# Substitutions in a minibinder against a Bacteroides cyclic nucleotide-binding domain-containing protein

Target sequence: MEAYLKKLCFEYQVEEKEVKELLARMERVYLDKGETIASATMPEQSLYIIVSGILHTFTTQQGEDKTVRFLSEGDAILCYNTSKHSVKTLTRCVAYYISEDEIEELCATSITFSNLIRQMMEYQFYLKEEMSVNARKLTIRERYLSLLSEIPDILYRVPLKYITYYLGADVTSLGYLAGSCK

Starting binder sequence: MSEKKKRLIKRVVELKIEITAIGAEVKQENPESARKEAEEMSEEELEEMVADLEAFAIILDNN

The predicted pose of the binder on its target:
């Protein structure tokens, strides 16, 4: 029940009281599986805080959604700078939502909300930098173990292809060769 | 349900358990949820899923 909130506050280094005040200004939304909440061609500047479910950021290549990052319980996503990435649900999700216009109004009238949004943006930037380093430094196995530490049951919650896209693991070529031996 | 489909479902569940167990301390897999999902798939979809899971396991062992 509060697990997502505790995870968010710990990860983002923000105070629970301030986050609860923000949540009181947000709309609780229920998202179907496969729903696009942000598109690379028409980005919306909004904030989602994930209560339950899994989403991914991705780019579309040759009709395939190539996963860049997974989002799950306790994650937040600010759509301010999602230049080339879209965001879609991979499961049914529950989240809190606030529009860009409402964020701007809150930030214009409250230093507390301005600081909270800034802290969330700073952490989102840090995650992007960490992912770039890990993609070059870690093996596929190590990145999979890191993903499991964040979402231990992910193999049961999302199709394998998105996990293999995220890892850059080409199972299709290897699986084809194995099948041809039979 | 055909015997071929029963075998494929069993294999999918076994592979998901095995590949998740690479994380060492993940004991919260729910084999029943994986079995229910697999029961709703076609034999062709299951064959493809088995092949993909087996390939993924090999990639994880070698990379």
């Amino acid at each position: 029940m509060e697990a997502y909130l505790k995870k968010l506050c710990f990860e983002y280094q923000v105070e629970e009281k301030e986050v609860k005040e923000l949540l009181a200004r947000m709309e609780r939304v229920y998202l179907d599986k496969g729903e696009t909440i942000a598109s690379a061609t028409m980005p919306e500047q909004s904030l989602y805080i994930i209560v339950s479910g899994i989403l991914h950021t991705f780019t579309t290549q040759q009709g395939e959604d190539k996963t860049v990052r997974f989002l799950s319980e306790g994650d937040a996503i600010l759509c301010y700078n999602t230049s080339k990435h879209s965001v879609k649900t991979l499961t049914r999700c529950v989240a809190y939502y606030i529009s860009e216009d409402e964020i701007e109004e809150l930030c214009a009238t409250s230093i507390t909300f301005s600081n909270l949004i800034r802290q969330m943006m700073e952490y989102q930037f840090y995650l992007k930098e960490e992912m770039s380093v890990n993609a070059r430094k870690l093996t596929i196995r190590e990145r999979y173990l890191s993903l499991l530490s964040e979402i231990p049951d992910i193999l049961y919650r999302v199709p394998l292809k998105y996990i293999t896209y995220y890892l850059g693991a080409d199972v299709t070529s290897l699986g084809y060769l194995a099948g041809s031996c039979k | 349900m055909s015997e071929k489909k029963k075998r494929l479902i069993k294999r999918v569940v076994e592979l998901k358990i095995e590949i998740t167990a690479i994380g060492a301390e993940v004991k919260q897999e729910n084999p029943e949820s994986a079995r229910k999902e697999a029961e709703e798939m076609s034999e062709e979809e299951l064959e493809e899923m088995v092949a993909d899971l087996e390939a993924f396991a090999i990639i994880l062992d070698n990379n």

The target is a cyclic nucleotide-binding domain-containing protein from Bacteroides, and the site is a mostly helical surface running from T139 to K182. It is rich in nonpolar side chains, including I140, L145, L155, L160 and V171, and also presents the tyrosines Y144 and Y156 and the positively charged R141.

The binder has 63 residues in three helices. At the start, helix 1 lies against target Y144, L145, L155 and Y156, and helix 2 touches Y156. Helix 3 covers nonpolar target residues from I140 to L174, and its D61 forms a salt bridge with target R141.

All structures and outcomes described here are computed predictions that have not been verified by measurement. Each round alters the parent sequence, meaning the best design so far, and is judged against it.

## Round 1: G23E, A34Y and A55Q

The predicted grip of the G23E, A34Y, A55Q variant on the target loosens sharply. In the parent sequence, G23 grazes target L145 and L148, A34 rests on target Y156, and A55 meets target V171 and L174. The variant cannot be placed reliably on the target. Larger side chains may crowd these spots, and two of them bring polar groups toward nonpolar surface, but no single substitution can be blamed. All three are discarded.

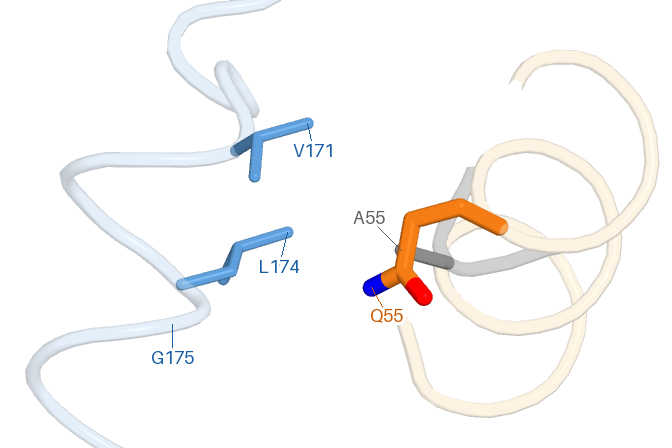
A55Q beside target V171, L174 and G175, with the old side chain gray, the new one orange and target residues blue. In every panel, a dashed line is a polar contact in that particular model; the text follows the consensus of the predictions, so the two can differ.

## Round 2: L60V

With L60V installed, the design is expected to prove an inferior binder. Binder L60, on helix 3, lies against target Y144. Valine keeps that contact and adds target R141, while binder F56 picks up target I163, so the contacts alone do not explain the loss. Valine is shorter and less favorable in a helix, which may spoil the fit. Leucine stays.

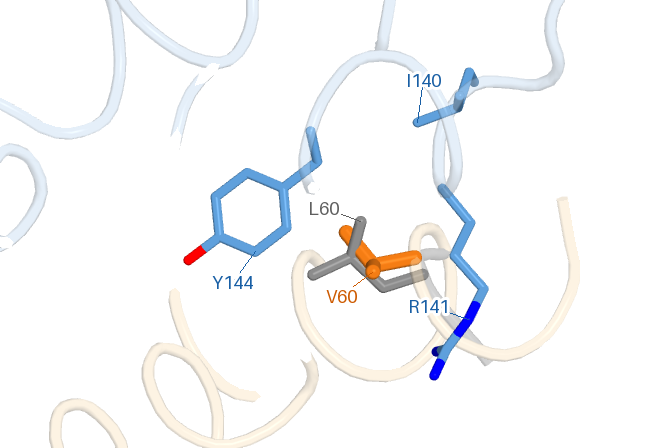
L60V with target I140, R141 and Y144.

## Round 3: I17V

I17V leaves the design about as good a binder in the prediction. This helix 1 position only brushes target Y156, whether it holds isoleucine or valine. The lost methyl group apparently does little at the interface, and the parent sequence is retained.

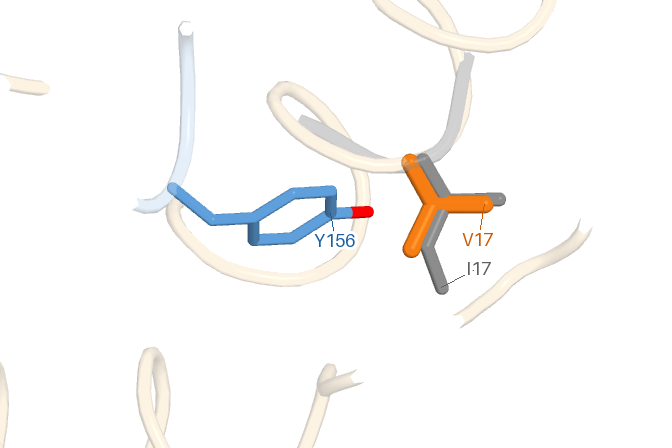
I17V next to target Y156.

## Round 4: I19L

The binder is altered by I19L, and its modelled grip on the target is thereby tightened. Binder I19, on helix 1, contacts target Y144 and L155, and its backbone forms a hydrogen bond to Y144. Leucine keeps the bond and the L155 contact but no longer presses against Y144, while binder L60 gains target R141.

The two side chains are isomers, so the benefit probably comes from shape: leucine branches farther from the backbone and sits more comfortably in a helix. I19L enters the parent sequence.

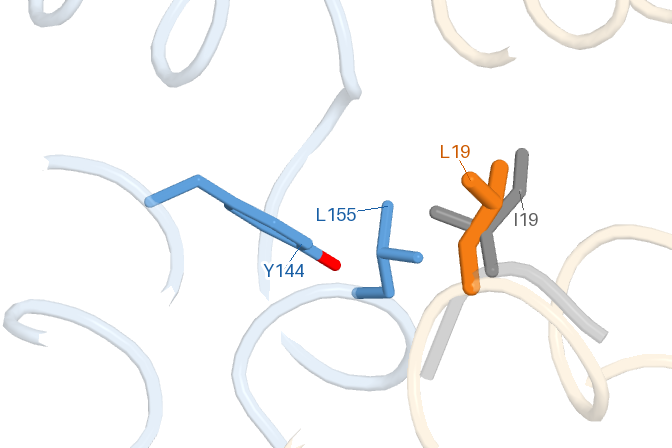
I19L with target Y144 and L155.

## Round 5: I17A

The computed outcome of I17A for engagement of the target is essentially no change. Alanine makes the same glancing contact with target Y156 as isoleucine. Together with the valine result, this suggests that binder position 17 needs little bulk. The substitution is not kept.

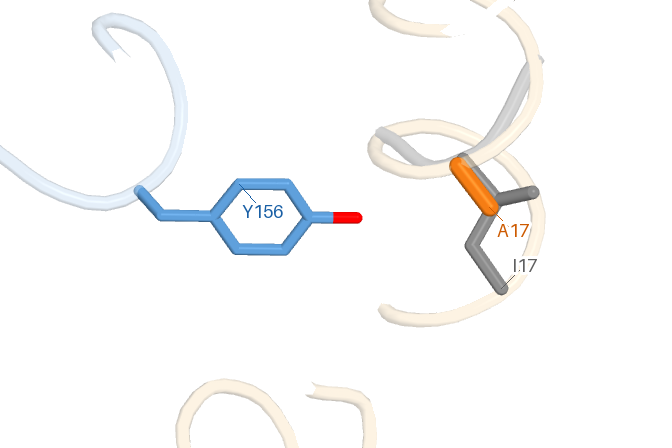
I17A next to target Y156.

## Round 6: I22L, Q28E and A51N

The predicted binding verdict on I22L, Q28E and A51N is much worsened. Beforehand, binder I22 on helix 1 sits against target Y144 and L145, whereas Q28 in a loop and A51 on helix 3 have no lasting target contact. Afterward, no dependable bound arrangement emerges. As the only substitution at a contact, I22L is the natural suspect, though this round does not isolate it. The parent sequence stands.

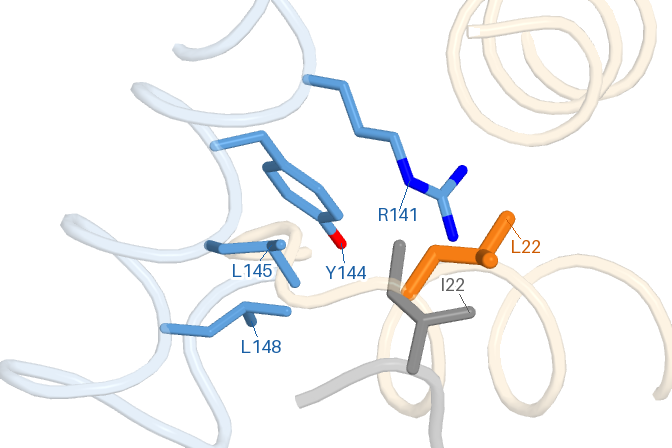
I22L, with the variant laid onto the parent's pose, among target R141, Y144, L145 and L148.

## Round 7: K16R, V26L and D52E

The modelled grip of the K16R, V26L, D52E variant loosens greatly. On helix 1, arginine keeps the contact of K16 with target Y156 and adds L155. Loop position 26 loses its faint touch on target P152, and position 52 on helix 3 meets target V171 with either acid. Each substitution preserves charge while enlarging the side chain, but these modest shifts in contact do not account for so large a loss. None is carried forward.

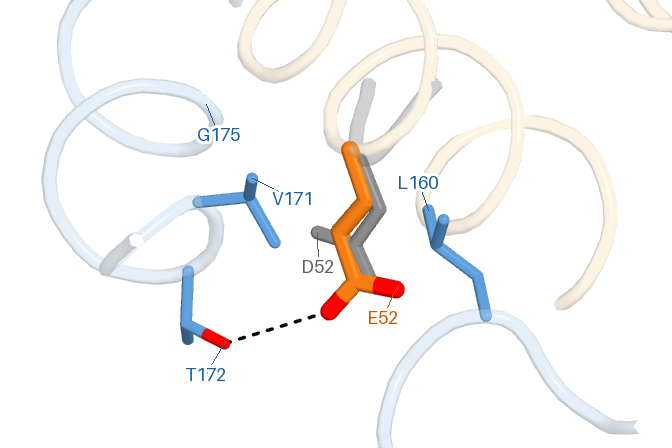
D52E with target L160, V171, T172 and G175.

## Round 8: I22M, E37D and A51N

With I22M, E37D and A51N installed, the design is predicted to be a superior binder. Binder M22 retains the contacts of isoleucine with target Y144 and L145 and extends to R141. D37 on helix 2, like the glutamate before it, has no stable target contact, while N51 now skims target A178 and K182. Binder K16 also gains a hydrogen bond to the backbone of target L155.

Flexible, unbranched methionine may follow this surface well, but the gain belongs to the three substitutions as a group. All join the parent sequence.

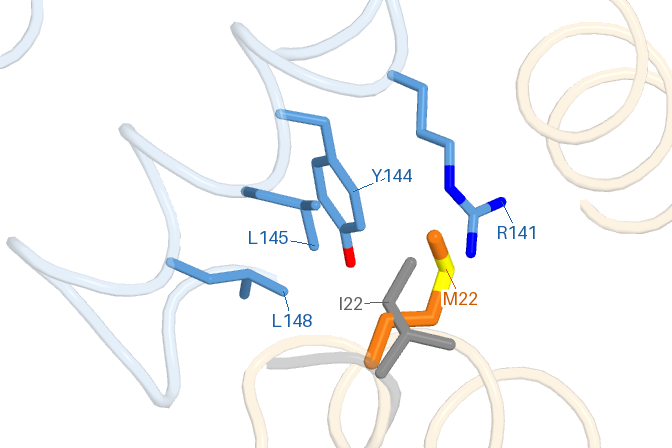
I22M among target R141, Y144, L145 and L148.

## Round 9: N30M

N30M leaves the design a stronger binder, as modelled. Binder N30, in the loop after helix 1, scarcely reaches target Y156, whereas methionine settles against it. A long, sulfur-containing nonpolar side chain is a good partner for an aromatic ring, which plausibly explains the gain.

The surroundings adjust too. Binder Q28 now contacts target P152 and forms a backbone hydrogen bond to Y156, binder K16 trades its hydrogen bond to target L155 for packing, and binder A34 leaves Y156. N30M is carried forward.

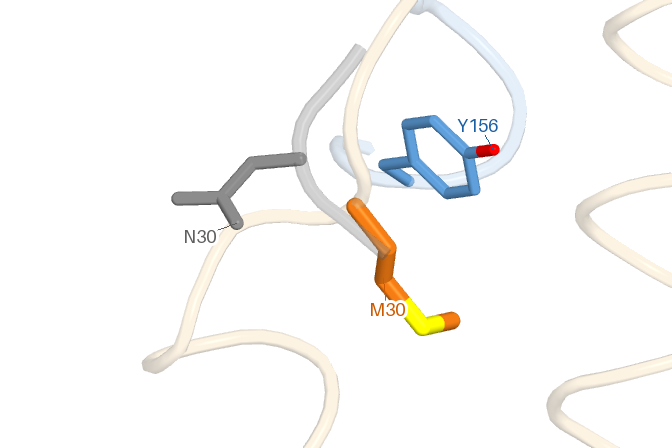
N30M beside target Y156.

## Round 10: M22I, Q28E and P31V

The binder is altered by M22I, Q28E and P31V, and its predicted grip stays much as it was. Position 22 loses target R141, position 28 loses target P152 and Y156, and loop position 31 keeps only a light touch on Y156. In possible compensation, binder A24, M30 and A34 gain target P152, D153 and Y156, respectively.

Methionine at 22 thus appears dispensable in this setting. Q28E and A51N have now each been tolerated in other combinations, which adds to the suspicion of I22L in round 6. The parent sequence is unchanged.

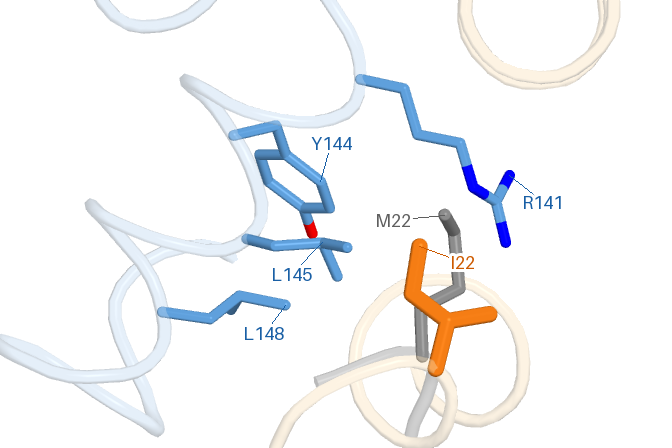
M22I among target R141, Y144, L145 and L148.

## Round 11: L53A

The expected outcome of L53A for engagement of the target is little or no change. Binder L53 on helix 3 lies against target L155 and L160, while alanine only grazes L160. Binder Q28 and P31 lose their contacts, but A24 and M30 gain target P152 and D153, and K16 bonds to the backbone of target L155. These gains may offset the lost bulk, or the leucine may contribute little. L53 remains.

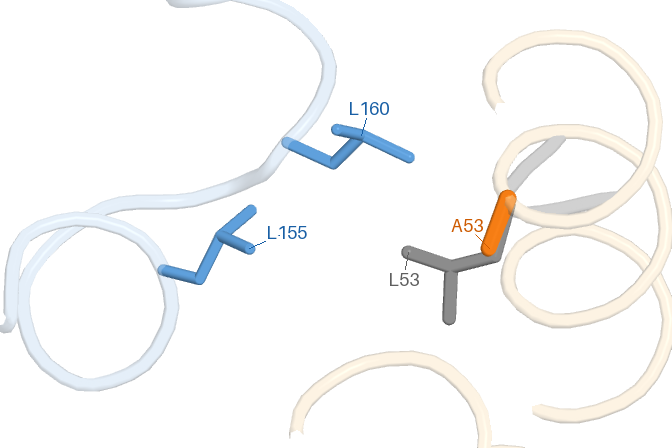
L53A with target L155 and L160.

## Round 12: L53M

For L53M, the computed binding verdict is steady. Methionine holds target L160 but gives up L155. Binder Q28 and P31 again disengage, as A24, M30 and A34 pick up target P152, D153 and Y156. Since alanine, leucine and methionine fare alike, position 53 seems tolerant of nonpolar side chains of different sizes. The parent sequence is kept.

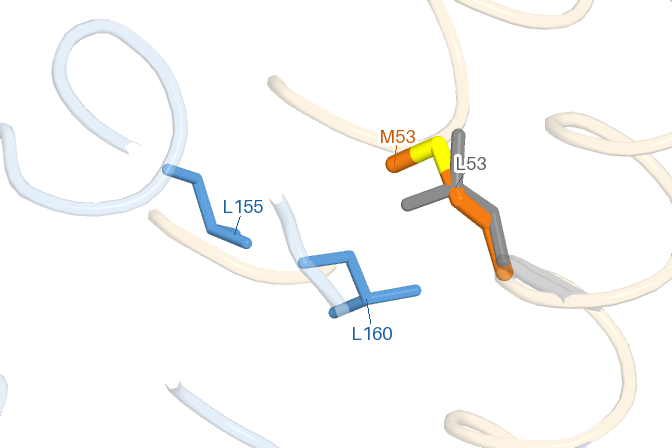
L53M with target L155 and L160.

## Round 13: E47R

The predicted grip of the E47R variant neither tightens nor loosens appreciably. This substitution reverses a charge on helix 3, yet neither side chain makes a persistent contact with the target. The position probably lies too far outside the interface for its charge to matter, and E47 is retained.

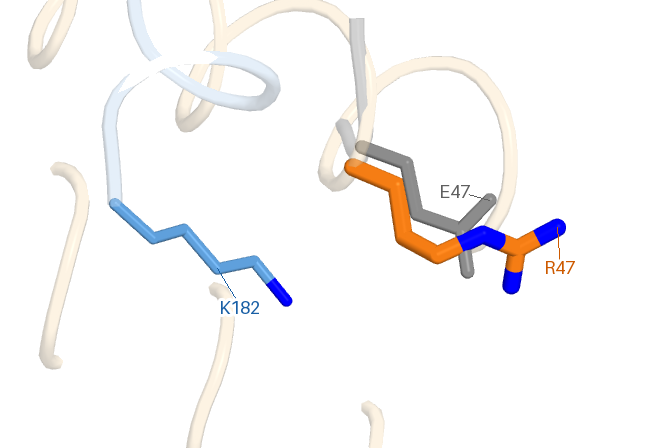
E47R and target K182.

## Round 14: A24E

With A24E installed, the design is expected to be a poorer binder. Binder A24, in the loop, has no regular target contact, and glutamate just reaches target P152. Binder Q28 loses its backbone hydrogen bond to target Y156, while A34 regains contact with that tyrosine.

The same bond disappears without penalty in other rounds, so its loss is an unlikely explanation by itself. A larger, charged group may instead be awkward beside the nonpolar proline. A24E is dropped.

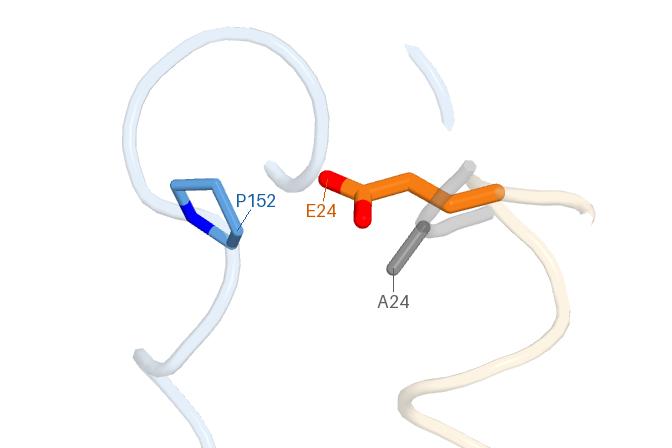
A24E beside target P152.

## Round 15: F56Y, L60F and N63D

F56Y, L60F and N63D together leave the design a far weaker binder in the prediction. In the parent sequence, F56 on helix 3 nestles among target Y144, L160, T164 and L167, and L60 meets target I140, R141 and Y144. Terminal N63 touches target I140 and forms a backbone hydrogen bond to T139.

The variant has no trustworthy placement on the target. A buried hydroxyl at 56, a bulky ring at 60 or an added charge at 63 could each be responsible, and their effects cannot be separated. None is adopted.

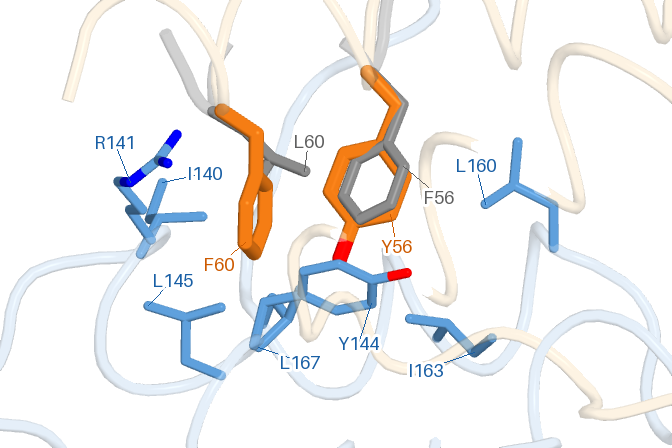
F56Y and L60F, with the variant laid onto the parent's pose, among target I140, R141, Y144, L145, L160, I163 and L167.

## Round 16: K16M

The binder is altered by K16M, and its modelled grip remains about the same. Like lysine, methionine lies against target L155 and Y156, suggesting that this helix 1 position uses its hydrocarbon chain more than its charge. The contacts of binder Q28 and P31 give way to those of A24, M30 and A34, as in round 12. K16 stays.

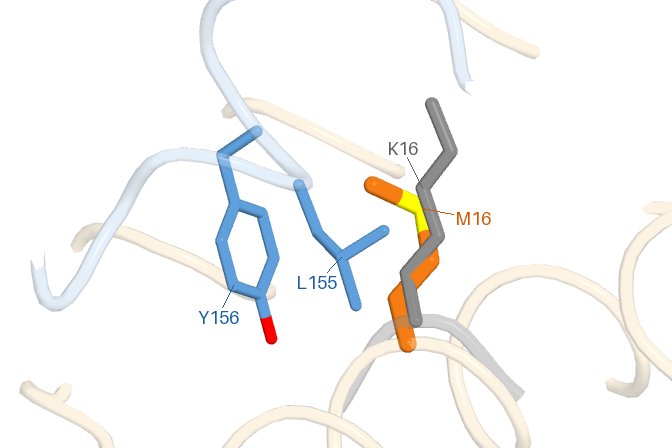
K16M with target L155 and Y156.

## The design carrying I19L, I22M, N30M, E37D and A51N

The best design overall is the parent sequence established in round 9: MSEKKKRLIKRVVELKIELTAMGAEVKQEMPESARKDAEEMSEEELEEMVNDLEAFAIILDNN

It combines the substitutions of rounds 4, 8 and 9. Its interface is modelled with confidence, and it is predicted to bind far better than the starting design.

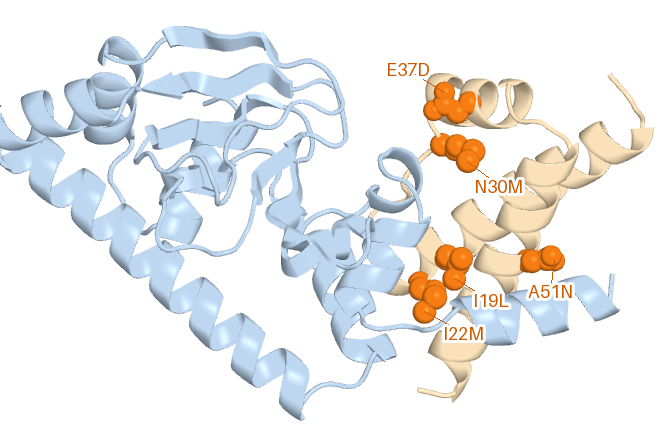
The whole final complex, with the target pale blue, the binder pale orange and side chains that differ from the start as orange spheres.

## What this target wants from a binder

The predictions favor a largely nonpolar face of well-fitted side chains. On helix 1, they prefer leucine to isoleucine at 19, against target L155, and accept methionine or isoleucine at 22, against target Y144 and L145. In the following loop, they favor methionine at 30, against target Y156. On helix 3, binder A55, F56, I59 and L60 cover the surface around target I140, Y144, L160 and V171, with leucine preferred to valine at 60. Binder D61 supplies an acidic partner for target R141, although neither it nor I59 is tested by substitution.

Binder positions 16, 17, 47 and 53 tolerate the single substitutions tried. The predictions argue against glutamate at 24 and, less specifically because the substitutions come in groups, against leucine at 22 and the combined changes at 16, 26 and 52 or at 56, 60 and 63. With the same caution, they favor keeping positions 23, 34 and 55 small.